The target is the lipopolysaccharide export system protein LptA from Alcaligenaceae.

Target sequence: MTTPDSARLGHKPKLSLSLLRGALALCLSTASLALLPTAPALAQAAASAAAEPDTSVLSDTLTYDDIAKQTIYKGNIILTRGAMTLMADQLAIEQDAEGFQHGTATVTERARVTIRQEDPAKFELMVAEGVRAIYNGKTEEVELIGKAVVNRYVCGKLQDSVQGQRIIYRQKDGTYQAFGGSDSATRDGRVRSVARPRANADAALAECQRKSSPRK

Starting minibinder sequence: GFTMEELEAEFMRLFREFRKKFGDATLDFFFDVYSRIQAMKANGEASSENLEAYVAEMRAGYREFVARLEAQ

Co-folded model of the target and the binder:
């Protein structure tokens, strides 16, 4: 409902509970001053300015090297940043000279680095796996290396799948590249991509939107 | 009473156990549970009663999940 026509929905800008419904109610007393942003607009702007998510890392052990500006987390890694969660066996994070953070997540044996990113408003889930994941904080790119797979689900139904040796996801514009090679998730070393018709995703989305009441 | 730290510690105990025993199996259960725990923290749903109930739910779900893997 991010684009309801406000002329249609309420001529007095009350309520949808669009962005800050309660704050809109407070603004009626200040209509004579209304050419300036009201408290709801300031609260929304402050929320937008604070939108950059914290990064949280859980591990069994942590070692920090202040000279190298590097932190090594080992054992049962869980990293969370915004709507993204990553699970791995080791994570190295370092800060470059410009202050951007870079990360490398790896696993032991036959395990996989696994990343989930949820968008509940769209009923989307992205699941990514690989032997190693590399984050570049300056470019905001995530690179999956070795047996790399990225799957996108809508309302629990698989819509897209990409498999390769390397998959690079660019968070700034939502694009990706995939490369084949001998360590591809495919047996023949090629990139394999499957996309279902958009109508399938639209139908799945519509079903979940209709059933938006909590099941728990 | 029961605390968020205790819930998180029990989650990590199960996670370590699972990773040791089923290293290449899906982590779906753990992603789902971890997401729920983070939501409880964010929403302030951290009463001792709610946390204790959820620990029991998490333990039961873990046992069912492991049982399914071992039956195959």
């Amino acid at each position: 409902m991010t684009t309801p026509d406000s002329a249609r929905l309420g001529h007095k800008p009350k309520l949808s509970l669009s962005l800050l419904r309660g704050a809109l109610a407070l603004c009626l007393s200040t209509a004579s001053l209304a050419l300036l942003p009201t408290a709801p607009a300031l609260a929304q702007a402050a929320a937008s300015a604070a939108a950059e998510p914290d990064t949280s890392v859980l591990s069994d052990t942590l070692t920090y090297d202040d000279i190298a500006k590097q932190t090594i987390y080992k054992g049962n890694i869980i990293l969370t940043r915004g709507a993204m969660t990553l699970m791995a066996d080791q994570l190295a994070i370092e800060q470059d000279a410009e202050g951007f953070q870079h990360g490398t997540a790896t696993v032991t044996e036959r395990a996989r680095v696994t990343i989930r990113q949820e968008d509940p408003a769209k009923f989307e889930l992205m699941v990514a796996e690989g032997v190693r994941a590399i984050y570049n904080g300056k470019t905001e790119e995530v690179e999956l290396i070795g047996k790399a797979v990225v799957n996108r689900y809508v309302c629990g139904k698989l819509q897209d799948s990409v498999q390769g040796q390397r998959i690079i996801y660019r968070q700034k514009d939502g694009t990706y590249q995939a490369f084949g090679g001998s360590d591809s998730a495919t047996r023949d070393g090629r990139v394999r991509s499957v996309a279902r018709p958009r109508a399938n995703a639209d139908a799945a989305l519509a079903e979940c939107q209709r059933k938006s009441s909590p099941r728990k | 009473g029961f605390t968020m730290e205790e819930l998180e510690a029990e989650f990590m105990r199960l996670f370590r156990e699972f990773r040791k025993k089923f290293g290449d199996a899906t982590l779906d259960f753990f992603f789902d549970v971890y997401s729920r725990i983070q939501a409880m923290k964010a929403n302030g749903e951290a009463s001792s009663e709610n946390l204790e109930a959820y620990v029991a739910e998490m333990r039961a779900g873990y046992r069912e999940f492991v049982a399914r893997l071992e039956a195959q």

All structures and outcomes described here are computational predictions, not measurements.

## Round 1: F31Q

Adding F31Q to the starting binder should make binding much weaker. Phe31, on binder helix 2, rests against target Thr85, Met87, Thr114 and Arg116. With glutamine there, the binder cannot be placed reliably on the target. A polar amide is probably a poor substitute for the broad ring covering this patch. The starting design remains the incumbent, the best design so far.

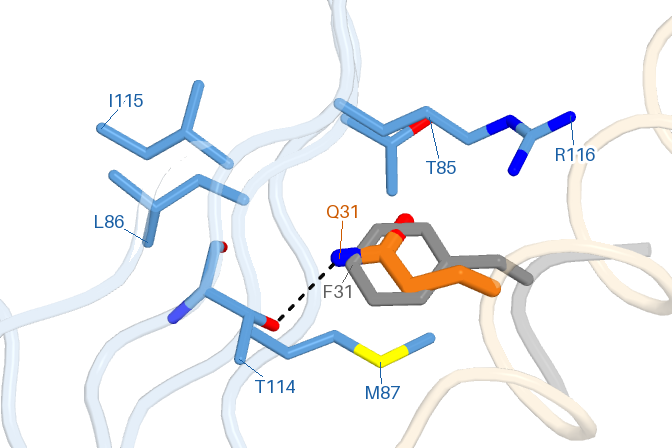
F31Q, with the old side chain in gray, the new one in orange and target residues, including Thr85, Met87, Thr114 and Arg116, in blue. These views use one predicted model apiece and draw its polar contacts as dashes; the text goes by what most predictions agree on, which may be fewer bonds.

## Round 2: G23P

Relative to the incumbent, G23P is predicted to benefit binding. Gly23, in the binder loop between helices 1 and 2, only grazes target Ala111, while proline brushes Glu109, Arg110 and Ala111. Such light contacts hardly explain the gain, which may instead come from proline stiffening the loop in a suitable shape. G23P is carried forward.

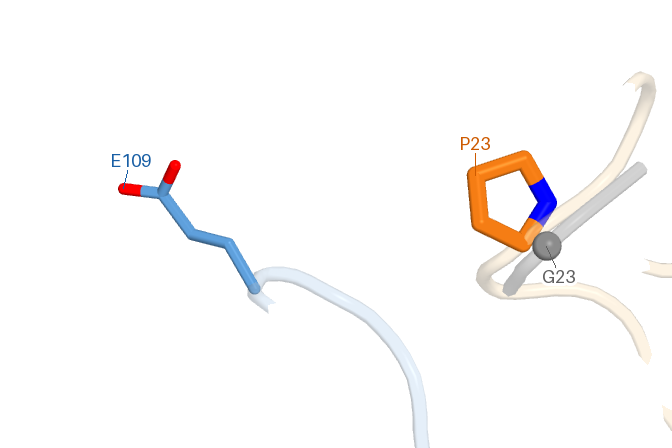
G23P beside target Glu109.

## Round 3: F31R

Variant F31R shows a large loss in predicted affinity. The phenylalanine contacts with target Thr85, Met87, Thr114 and Arg116 give way to a complex too uncertain to interpret. Arginine removes the aromatic ring and would bring a positive charge near target Arg116, and either change could be responsible. The incumbent keeps Phe31.

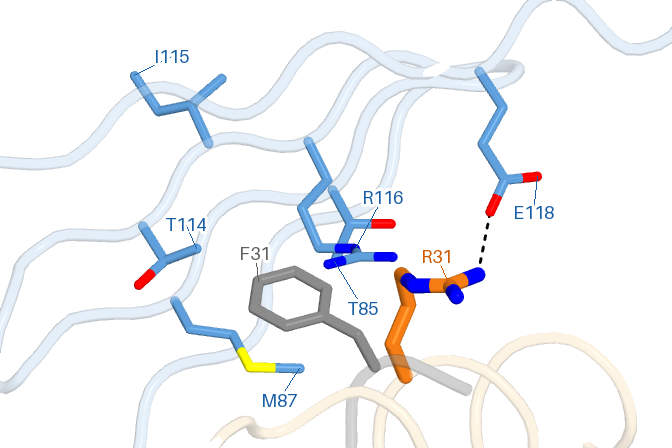
F31R among target residues including Thr85, Met87, Arg116 and Glu118.

## Round 4: Y34N

Introducing Y34N is expected to tighten binding. In the incumbent, Tyr34 on helix 2 lies against target Leu58 and Ile78, whereas asparagine forms a hydrogen bond with target Thr80. Binder Met12, on helix 1, also gains contacts with target Leu58, Asn76 and Ile78. The short amide plausibly suits the threonine hydroxyl while leaving room for Met12 on the nonpolar surface that tyrosine vacates. Y34N joins G23P in the incumbent.

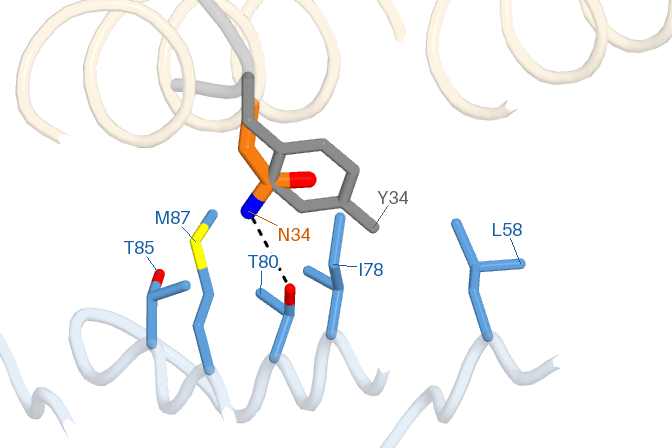
Y34N with target Leu58, Ile78, Thr80, Thr85 and Met87.

## Round 5: D24W

Compared with the incumbent, D24W is predicted to be roughly neutral for binding. Asp24, in the binder loop, sits against target Arg110 and forms a salt bridge with it. Tryptophan keeps the contact but loses the charge pair, and binder Met12 loses touch with target Asn76. Contact between the large indole ring and the arginine may offset these losses. Asp24 stays.

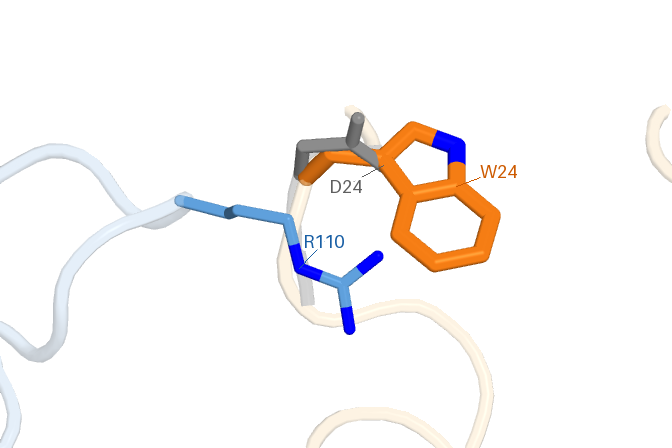
D24W beside target Arg110.

## Round 6: F31S

For F31S, the computed result is a large drop in affinity. Where binder Phe31 spans target Thr85, Met87, Thr114 and Arg116, serine reaches only Arg116. The small polar side chain leaves most of the patch uncovered, which supports the inference that this position needs nonpolar bulk. The mutation is not retained.

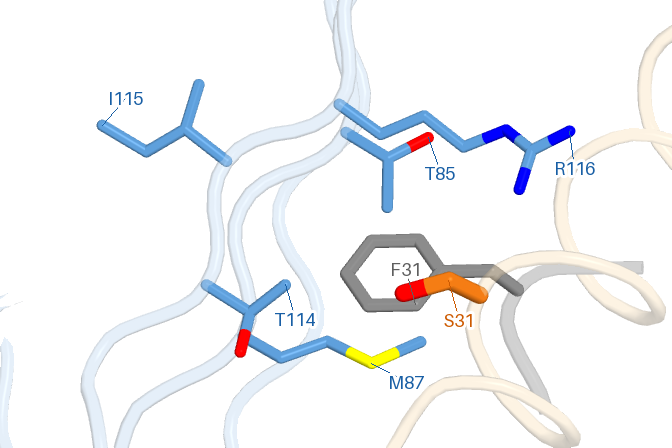
F31S with target Thr85, Met87, Thr114, Ile115 and Arg116.

## Round 7: F15Q

Adding F15Q is expected to weaken binding greatly. Phe15, on binder helix 1, contacts target Asn76, Ile78 and Met87, and glutamine retains only Ile78. A new contact between binder Met12 and target Ser59 does not appear to compensate. The ring probably matters because it bridges the hydrophobic side chains of Ile78 and Met87, which the amide fails to do. The incumbent is unchanged.

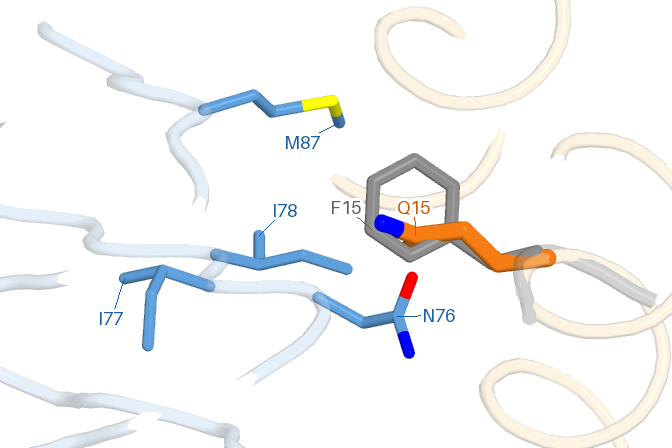
F15Q with target Asn76, Ile77, Ile78 and Met87.

## Round 8: N34M

Relative to the incumbent, N34M is modelled as detrimental to binding. This helix 2 position exchanges its hydrogen bond to target Thr80 for packing against Ile78, Thr80 and Thr85, and binder Ser35 gains a hydrogen bond to target Glu118. Meanwhile, binder Met12, Arg16 and Asp24 lose their packing with target Ile78, Asn76 and Arg110, respectively. Like tyrosine, methionine may compete with Met12 for space near Ile78, so that local gains come at a cost elsewhere. Asn34 stays.

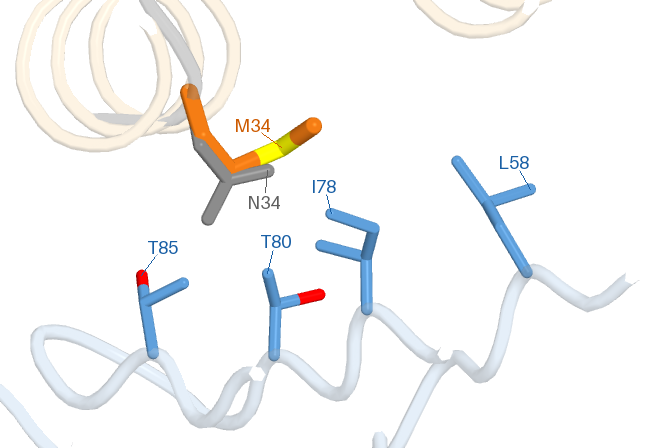
N34M, with the old binder laid onto the new pose, near target Leu58, Ile78, Thr80 and Thr85.

## Round 9: F15P

Variant F15P gives a steep fall in predicted affinity. It removes the ring that meets target Asn76, Ile78 and Met87, and no dependable binding arrangement emerges. Proline also lacks the backbone hydrogen bond donor that a helix uses, so it may distort binder helix 1 even though it is favored in the loop at position 23. The incumbent keeps Phe15.

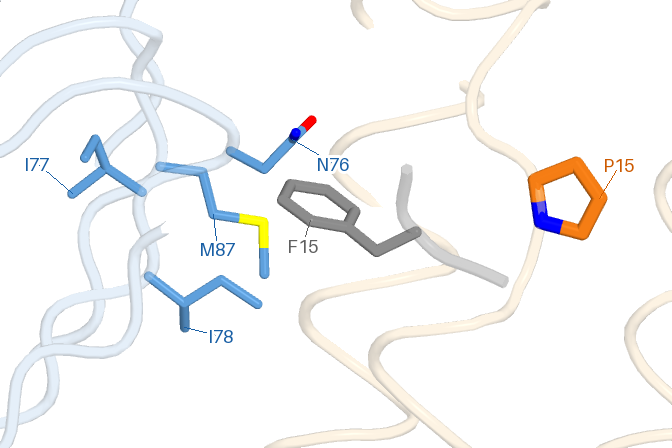
F15P laid onto the earlier design's pose, with target Asn76, Ile77, Ile78 and Met87.

## Round 10: R16L

With R16L, binding is expected to be far weaker. Arg16, on binder helix 1, lies against target Asp60 and Asn76 and forms a salt bridge with Asp60. The placement of the leucine variant is uncertain, so its contacts cannot be read. A shorter, uncharged side chain cannot pair with the aspartate and presumably suits this polar site poorly. Arg16 is retained.

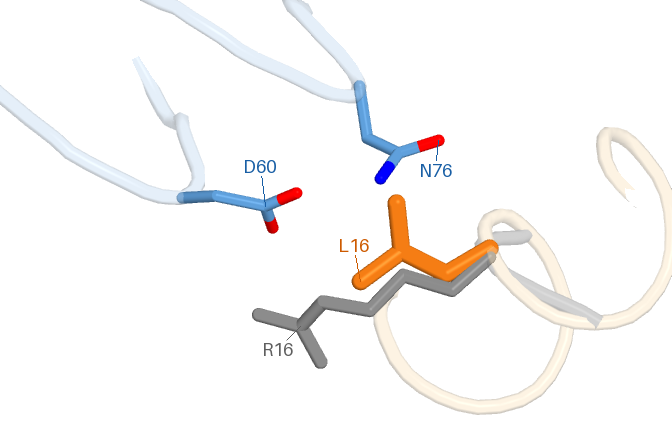
R16L laid onto the earlier design's pose, with target Asp60 and Asn76.

## Round 11: F11L

Against the incumbent, F11L is predicted to improve binding. Both phenylalanine and leucine at this helix 1 position contact target Ile78. The differences lie nearby, where binder Glu8 now meets target Leu58 and binder Met12 reaches target Ser59. The smaller leucine may preserve the hydrophobic contact while letting the helix settle more closely. F11L is carried forward with G23P and Y34N.

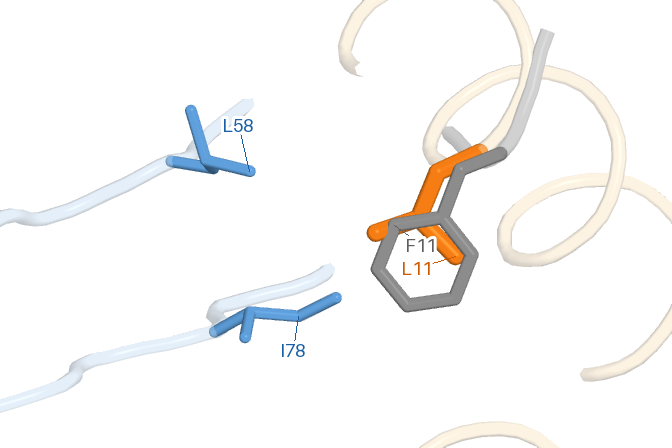
F11L with target Leu58 and Ile78.

## Round 12: F31Q

F31Q, now made in the incumbent carrying F11L, G23P and Y34N, shows a loss in computed affinity. Glutamine keeps the phenylalanine's contacts with target Thr85, Met87 and Arg116 and replaces packing against Thr114 with a hydrogen bond. Binder Asn34 also gains packing with target Thr85. Even so, the amide apparently cannot match the ring's nonpolar surface. The penalty is milder than in round 1, although no single background mutation can be credited for that. Phe31 stays.

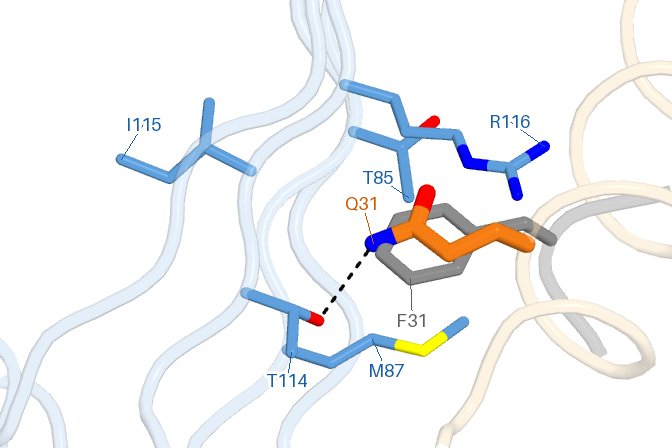
F31Q with target Thr85, Met87, Thr114, Ile115 and Arg116.

## Round 13: Q38F

Adding Q38F is predicted to make binding much weaker. Gln38, on binder helix 2, rests against target Thr80, whereas the phenylalanine variant yields no trustworthy model of the complex. A rigid, bulky ring may crowd a small polar site that accommodates flexible glutamine, but there are no new contacts to confirm this. The incumbent is unchanged.

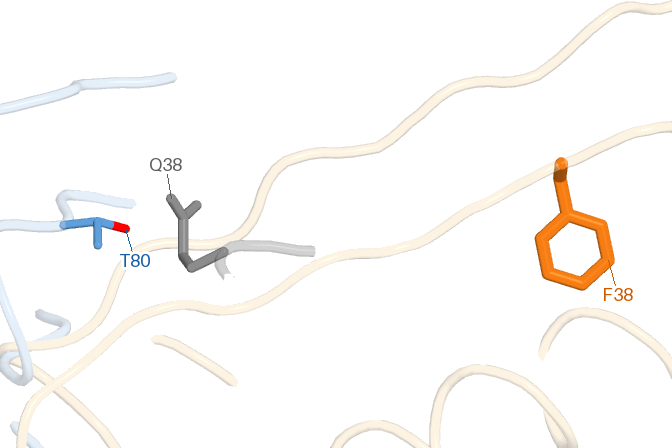
Q38F laid onto the earlier design's pose, beside target Thr80.

## Round 14: D28E

Relative to the incumbent, D28E is expected to be about neutral for binding. Asp28, on binder helix 2, forms a salt bridge with target Arg116, while the longer glutamate makes only glancing contact with it. The lost bridge may cost little because the negative charge remains and binder Asp32 also pairs with Arg116. Asp28 is kept.

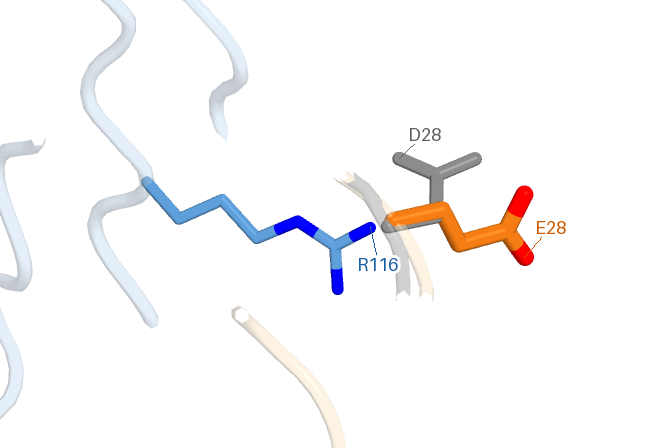
D28E beside target Arg116.

## Round 15: E8D

Variant E8D shows essentially no change in predicted affinity. Glutamate and aspartate at this position on binder helix 1 both contact target Leu58. Charge and contact are preserved, so the difference in length seems unimportant. The incumbent keeps Glu8.

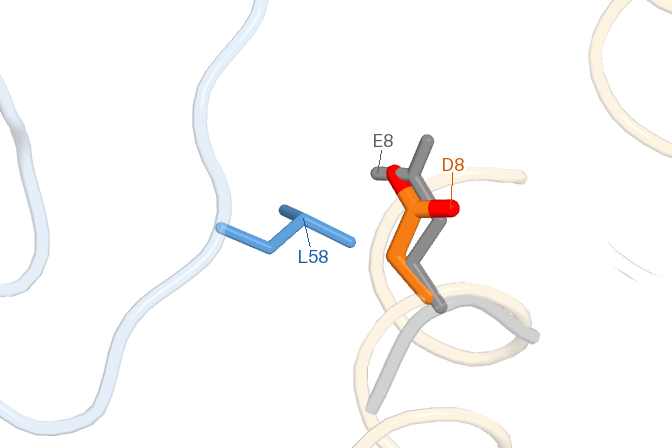
E8D beside target Leu58.

## The best design and what the target favors

The best design overall is the round 11 variant, which carries F11L, G23P and Y34N. Its interface is modelled with confidence, and it is predicted to bind far better than the starting design.

Final sequence: GFTMEELEAELMRLFREFRKKFPDATLDFFFDVNSRIQAMKANGEASSENLEAYVAEMRAGYREFVARLEAQ

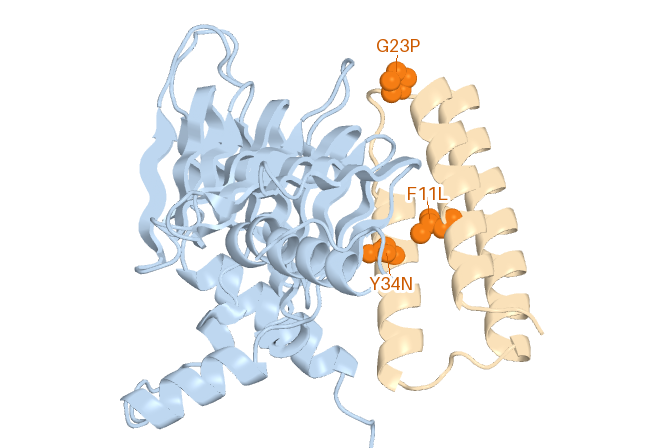
The whole final complex, with the target in pale blue, the binder in pale orange and side chains that differ from the start as orange spheres.

The predictions favor a hydrophobic center in which binder Phe15 covers target Ile78 and Met87, and binder Phe31 covers Thr85, Met87, Thr114 and Arg116. Every replacement tried at these positions is unfavorable, although other aromatic or large hydrophobic residues are untested. Beside this center, moderate size is preferred. Leucine suits binder position 11, with Met12 lying against the target next to it, and asparagine suits position 34, where it hydrogen bonds to target Thr80 and Thr85 in the final model.

Among the charged positions tested, binder Arg16, opposite target Asp60, appears to matter most, while positions 8, 24 and 28 tolerate the mutations tried. Proline is favored over glycine at loop position 23. The predictions argue against polar or charged replacements for the central phenylalanines, proline at helical position 15, a nonpolar residue in place of Arg16, and bulky, largely hydrophobic side chains at binder positions 34 and 38 near target Thr80.